How can a helical binder grip a site that mixes greasy side chains with exposed backbone and acidic groups? Nonpolar surfaces need covering, while polar atoms that lose their water need new partners. This is the problem posed by ketosteroid isomerase from Niastella yeongjuensis. Everything said here about structures and binding comes from computer predictions, not measurements.

Target sequence: MLKNQALIKLAYVAFNARNIDAILEVMHPEVKWPMAWGGGYANGHDEVRDYWEKQWKELDPHVTPVGFRERENGTLEVEVAQLVKDLAGNILFDGKVFHVYVINDGLLQRMEIEQ

Starting binder: MTEKEKLKKDAKELAELLKKLKKLKKINPELKTFYNIIKSAAKQAEDEVKKLLKENSDGSVDEKTKKEYKSAREALRFLKRKIREVLKKQ

Predicted complex (target, then binder):
Amino acid sequence: MLKNQALIKLAYVAFNARNIDAILEVMHPEVKWPMAWGGGYANGHDEVRDYWEKQWKELDPHVTPVGFRERENGTLEVEVAQLVKDLAGNILFDGKVFHVYVINDGLLQRMEIEQ
Amino acid sequence: MTEKEKLKKDAKELAELLKKLKKLKKINPELKTFYNIIKSAAKQAEDEVKKLLKENSDGSVDEKTKKEYKSAREALRFLKRKIREVLKKQ
């Protein structure tokens, strides 16, 4: 539980720093990640890298975890304050979402975004 | 067209695109997350548009107001583009 929270915090720090390699180090090779701004899912490290590299050419997202809760089904729910700007600084989204993680073998395997 | 008229047009077009996306999401469940996020961002953009239109109903356009209109328009145009990209792939 605390290990998993630390894992997720590292991933968000790396995401905010645009350090894709550090993020992928904590992701399962068979990760399934929702493409919130593109539709569908990125599957595996290559697709996740491709999605975020393209995203960051047009978006400036920032994610801050503000709460953690283990759900009864064993998934880890993270309350996230998310601020998304375009590259000129115009705010596109400023709000809270939930990231719900499946963690296997100490790695982030699947995430879903809920509101 | 004035900036105010452009803003209203963008908001109307975004609403129309959201309706199309909602229909598409029903037949392609993998778009559920995209739809929910875009809908939420669109709501925030629409609320900002309503605020700007109400605050400037007398037609006064100073530099701050002009910048606010431009910023609100860019958010609307971004959302429209993202929806169009997804609709085109289908």

The binder lays helices 2 and 3 against strands and loops of the target. Each variant is made from, and compared with, the reference, the best design so far. Residues belong to the binder unless marked as the target's.

What does p.Arg77Asn, which removes a positive charge from helix 3, do?

Result: Predicted affinity rises, and this variant becomes the reference. Neither side chain at 77 holds a steady contact with the target. Lys82 now packs against target Glu58 besides forming a salt bridge with it, so the benefit may be indirect.

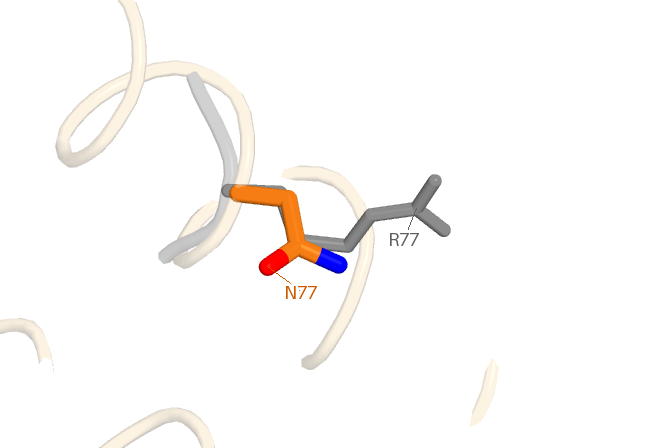
The p.Arg77Asn site, with the old side chain gray and the new one orange; target residues, blue in close-ups, are too distant to appear. These views use one predicted model apiece and draw its polar contacts as dashes; the description keeps to bonds found in a majority of the models.

How does p.Glu30Thr + p.Ser71Leu, altering both binding helices, fare?

Result: The modelled interaction gets weaker. Thr30 keeps the backbone hydrogen bond to target Gly40 and the packing on target Tyr41. Ser71 hydrogen-bonded to target Asn90; leucine, lacking a hydroxyl, bonds through its backbone and packs there. Lys82 stops packing on target Glu58. Neither mutation can be singled out.

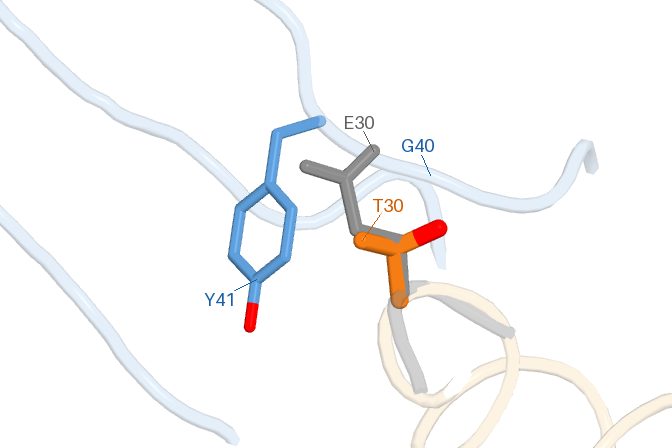
The p.Glu30Thr site with target Gly40 and Tyr41.

What if helix 2 gains two valines, through p.Thr33Val + p.Ala41Val?

Result: Predicted affinity falls sharply. Residue 33 trades target Pro34 and Ala36 for Glu112, keeping Ile113. Residue 41, already on target Phe93, now also reaches target Trp37, while Ile37 leaves that ring and Lys82 loses its hydrogen bond to the same residue's backbone. The branched side chains may shift the helix.

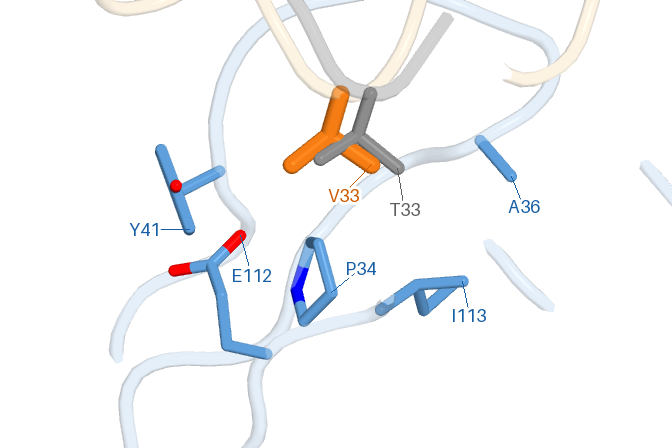
The p.Thr33Val site with target Pro34, Ala36, Tyr41, Glu112 and Ile113.

And p.Glu30Asp + p.Glu48Arg, which shortens one acid and reverses another's charge?

Result: Predicted affinity increases, so both mutations join Asn77 in the reference. Asp30 meets target Gly40 and Tyr41 just as glutamate did, and residue 48 has no stable contact before or after. The contacts do not explain the gain, though a more positive binder might suit the site's acidic groups.

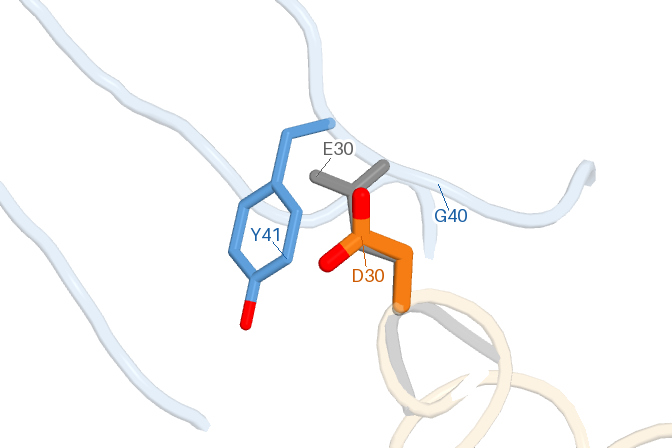
The p.Glu30Asp site with target Gly40 and Tyr41.

What follows from p.Ile37Phe + p.Gln44Thr, both in helix 2?

Result: The modelled interaction gets much weaker. Phe37 extends from target Trp37 to Ala36, Gln82 and Phe93. Thr44 still packs on target Phe93 but lacks glutamine's hydrogen bond to the backbone of target Asp94. Asp30, Leu31 and Thr33 each lose a packing contact, suggesting that the helix sits differently.

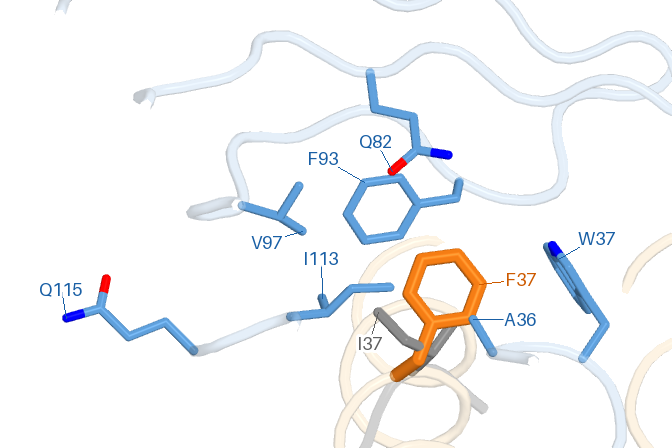
The p.Ile37Phe site with target residues including Ala36, Trp37, Gln82 and Phe93.

How does p.Lys25Met + p.Thr33Phe, replacing two polar residues, compare?

Result: Predicted affinity decreases. Residue 25, in helix 1, makes no lasting contact either way. Phe33 keeps threonine's partners and adds target Met35, Gly39, Gly40 and Tyr41. However, two hydrogen bonds disappear: Asp30 to target Gly40, and Ser40 to target Gln115.

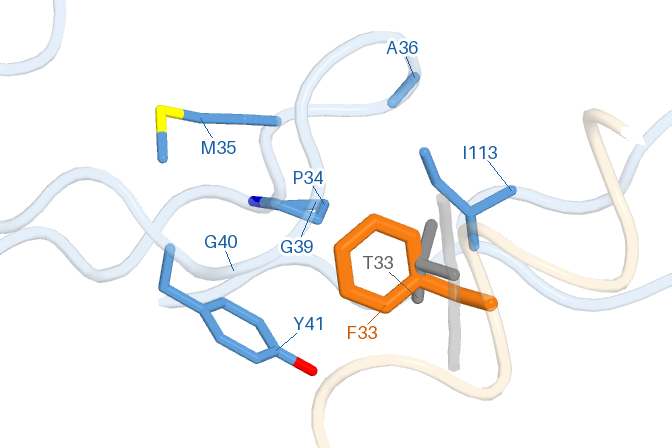
The p.Thr33Phe site with target Pro34 to Ala36, Gly39 to Tyr41, and Ile113.

What does p.Gln44Thr do alone?

Result: Predicted affinity falls. Glutamine lay against target Phe93 and bonded to the backbone of target Asp94, whereas threonine only grazes target Ile91 and Leu92. It is probably too short to bring a polar group to that strand.

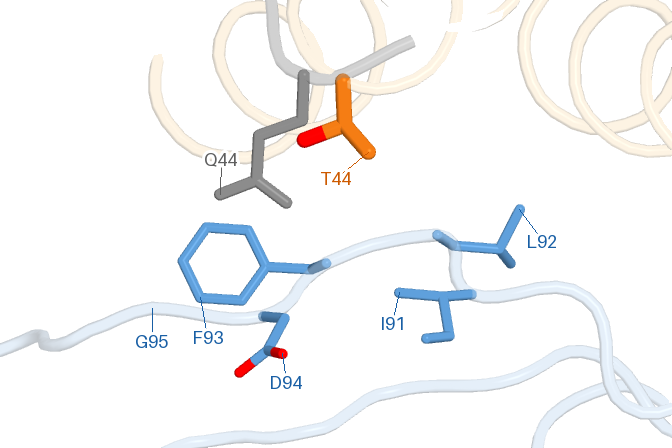
The p.Gln44Thr site with target Ile91 to Gly95.

What about p.Thr33Phe + p.Ser40Gly, enlarging one side chain and removing another?

Result: The modelled interaction gets weaker. Phe33 again spreads toward target Tyr41, and Asp30 again loses its backbone bond. Gly40 has no hydroxyl for target Gln115 and hardly reaches target Phe93. Lys82 also loses its bond to target Trp37.

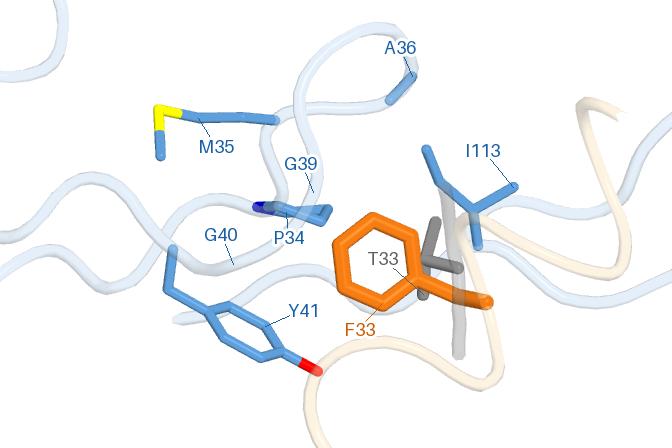
The p.Thr33Phe site in this pair, with target residues including Pro34, Gly40 and Tyr41.

How does p.Ile37Phe behave by itself?

Result: Predicted affinity is essentially unchanged, and the reference stays. The ring keeps target Trp37 and adds Ala36 and Phe93, but the hydrogen bonds from Ser40 and Lys82 vanish. Extra packing plausibly offsets those losses. Neither this mutation nor p.Gln44Thr alone matches the large drop they produce together.

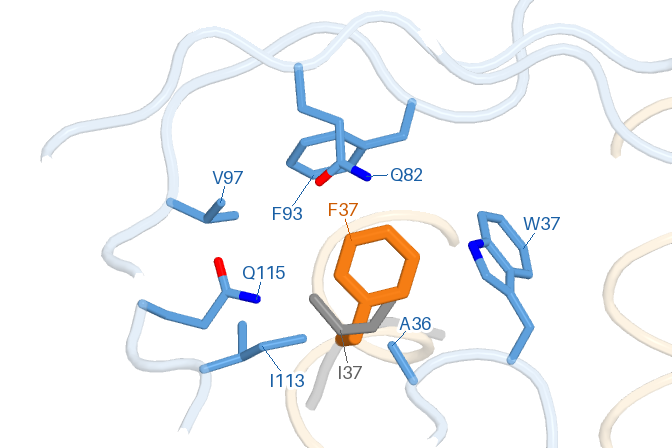
The lone p.Ile37Phe mutation with target residues including Ala36, Trp37 and Phe93.

What happens with p.Thr33Phe + p.Glu63Pro, which includes a proline in helix 3?

Result: Predicted affinity decreases. Residue 63 has no steady target partner in either form. Phe33 makes its broad set of contacts, while Asp30 and Ser40 lose their hydrogen bonds. Proline can disturb a helix, but its share here is unknown.

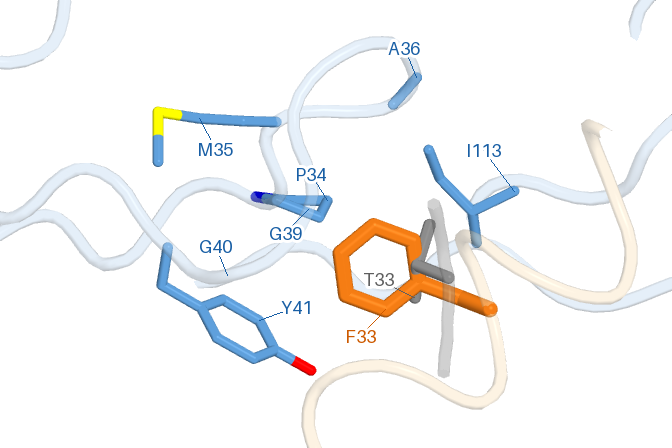
The p.Thr33Phe site in the proline variant, with target residues including Met35, Gly40 and Ile113.

How does the model respond to p.Phe34Tyr + p.Ser40Thr, adding a hydroxyl and a methyl group?

Result: The modelled interaction holds about steady, and neither mutation is kept. Tyr34 covers target Trp37, Gly38 and Gly39 as phenylalanine did; glycines leave room for a flat ring to approach the backbone. Thr40 preserves serine's packing on target Phe93 and its bond to target Gln115.

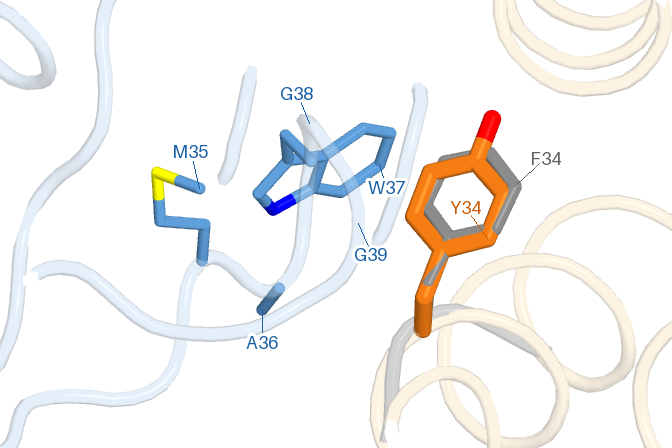
The p.Phe34Tyr site with target Met35 to Gly39.

What comes of p.Leu79Thr + p.Lys82Asn in helix 3?

Result: Predicted affinity falls steeply. Residue 79 loses only a faint contact with target Trp37. Asn82 packs on that tryptophan but gives up lysine's hydrogen bond to its backbone and the salt bridge to target Glu58. Farther away, Asp30 and Leu31 lose their target contacts.

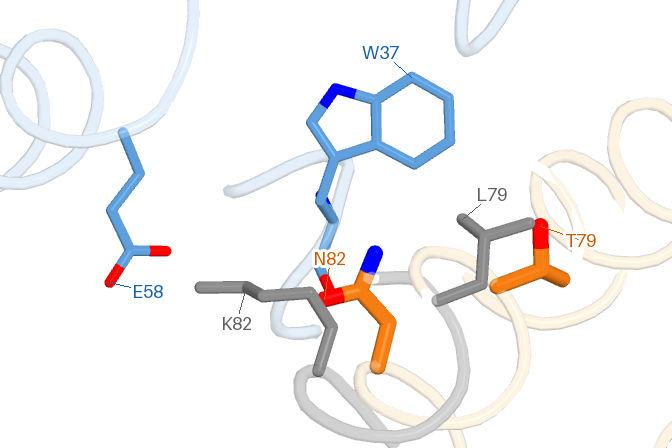
The p.Leu79Thr + p.Lys82Asn sites with target Trp37 and Glu58.

And the single mutation p.Lys82Val?

Result: Again, the modelled interaction gets far weaker. Valine merely brushes target Trp37 and can form neither of lysine's polar links, and Phe78 stops packing on target Glu58. Both substitutions suggest that this position needs reach and a positive tip, which can serve an acid and a backbone carbonyl together.

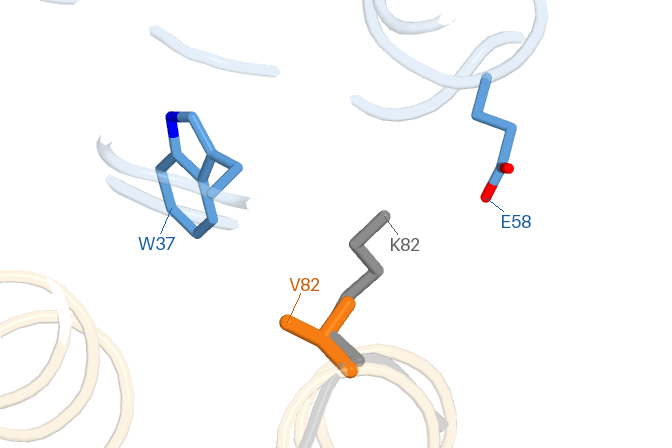
The p.Lys82Val site with target Trp37 and Glu58.

What is the effect of two larger side chains, in p.Gln44Trp + p.Ala75Leu?

Result: Predicted affinity decreases greatly. Trp44 packs on target Ile91, Leu92 and Asp94, but loses glutamine's backbone bond and its contact with target Phe93. Leu75 presses on target Leu92, which alanine scarcely touched, and Lys82 loses its bond to target Trp37. Crowding is plausible, from either mutation or both.

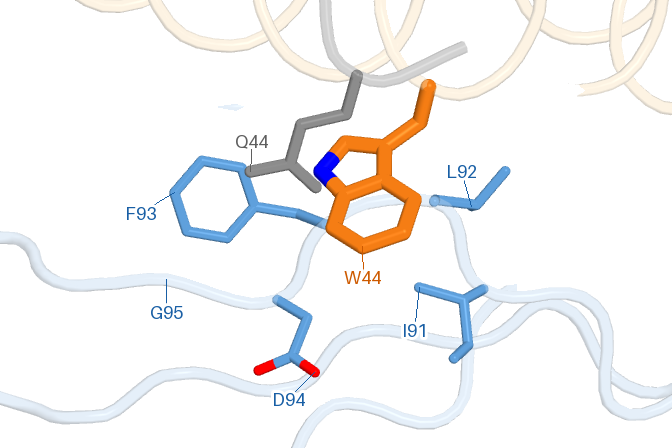
The p.Gln44Trp site with target Ile91 to Gly95.

Where does p.Thr33Gln + p.Ala41Ile lead?

Result: Predicted affinity falls. Gln33 only skims the surface around target Pro34 and Ile113, where threonine packed. Ile41 adds target Trp37 to Phe93, but Asp30 and Leu31 lose their contacts. As with the valines, the two mutations cannot be separated.

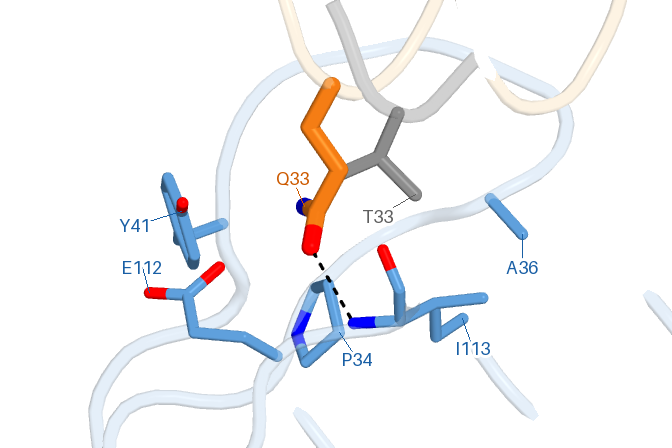
The p.Thr33Gln site with target Pro34, Ala36, Tyr41, Glu112 and Ile113.

What if glutamine moves one helical turn, through p.Ser40Gln + p.Gln44Thr?

Result: The modelled interaction gets weaker. Gln40 retains serine's contacts with target Phe93 and Gln115, while Thr44 again misses the backbone of target Asp94. Since p.Gln44Thr alone also lowers predicted affinity, it is the likelier cause.

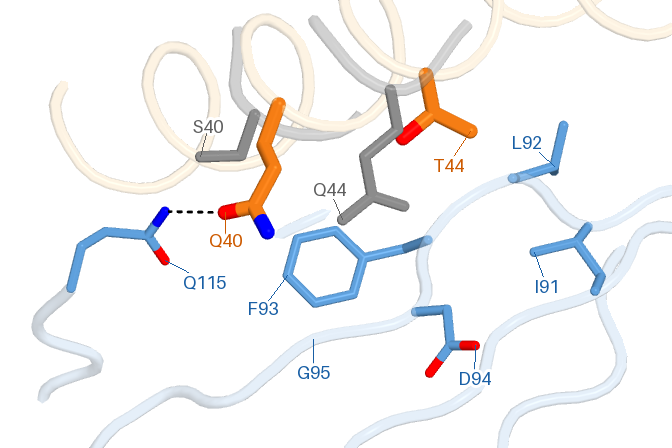
The p.Ser40Gln + p.Gln44Thr sites with target Ile91 to Gly95 and Gln115.

What does p.Thr33Phe do with no accompanying mutation?

Result: Predicted affinity decreases. The ring touches more target residues than threonine, including Gly40 and Tyr41, yet Asp30 and Ser40 lose their hydrogen bonds. Every Phe33 variant loses the Asp30 backbone bond, suggesting that the ring wedges this end of the helix away from the target.

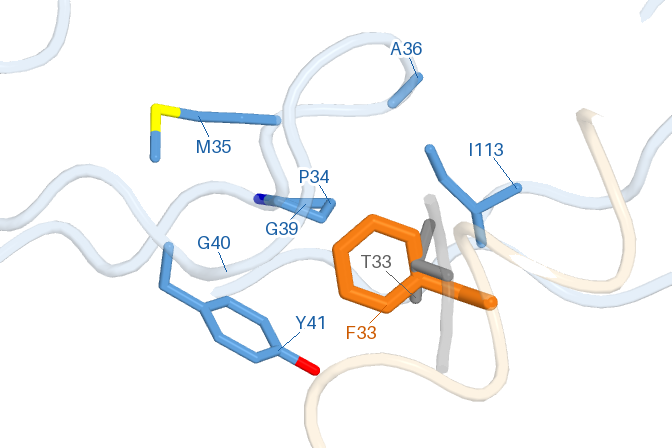
The lone p.Thr33Phe mutation with target residues including Pro34, Gly40 and Tyr41.

The best design overall is p.Glu30Asp + p.Glu48Arg + p.Arg77Asn. Its predicted affinity is far above that of the start, and its interface is modelled with confidence, although residues 48 and 77 make no steady target contact.

Final binder: MTEKEKLKKDAKELAELLKKLKKLKKINPDLKTFYNIIKSAAKQAEDRVKKLLKENSDGSVDEKTKKEYKSAREALNFLKRKIREVLKKQ

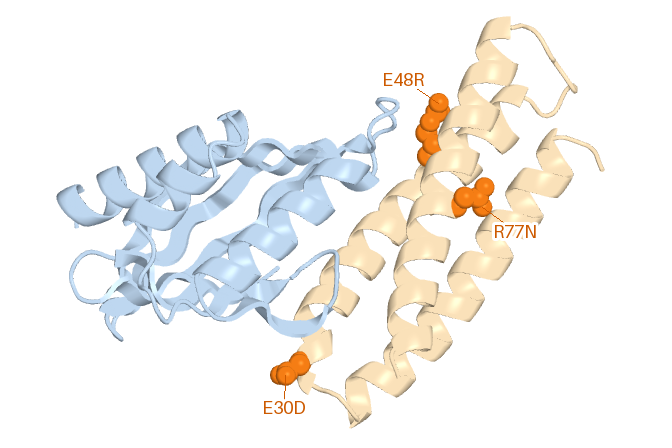
The final complex, with the target pale blue, the binder pale orange and the mutated side chains as orange spheres.

What, then, does this target want? The predictions favor nonpolar side chains around target Trp37, supplied by Phe34, Ile37, Ile38 and Phe78, with tyrosine at 34 or phenylalanine at 37 tolerated. Around that core they favor well-placed polar groups: Lys82 for target Glu58 and the Trp37 backbone, Gln44 for the target Asp94 backbone, and the backbone of residue 30 for target Gly40. Position 40 accommodates serine or threonine facing target Gln115. Arg81 adds a salt bridge to target Glu58, and Ser71 and Glu74 bond to target Asn90, though Glu74 lies near the like-charged target Asp86.

The predictions also favor keeping the small, polar Thr33, and probably alanine at 41 and 75, although those two are only enlarged alongside other mutations. They argue against shortening residue 44 or 82, and against bulk that gains packing at the expense of hydrogen bonds.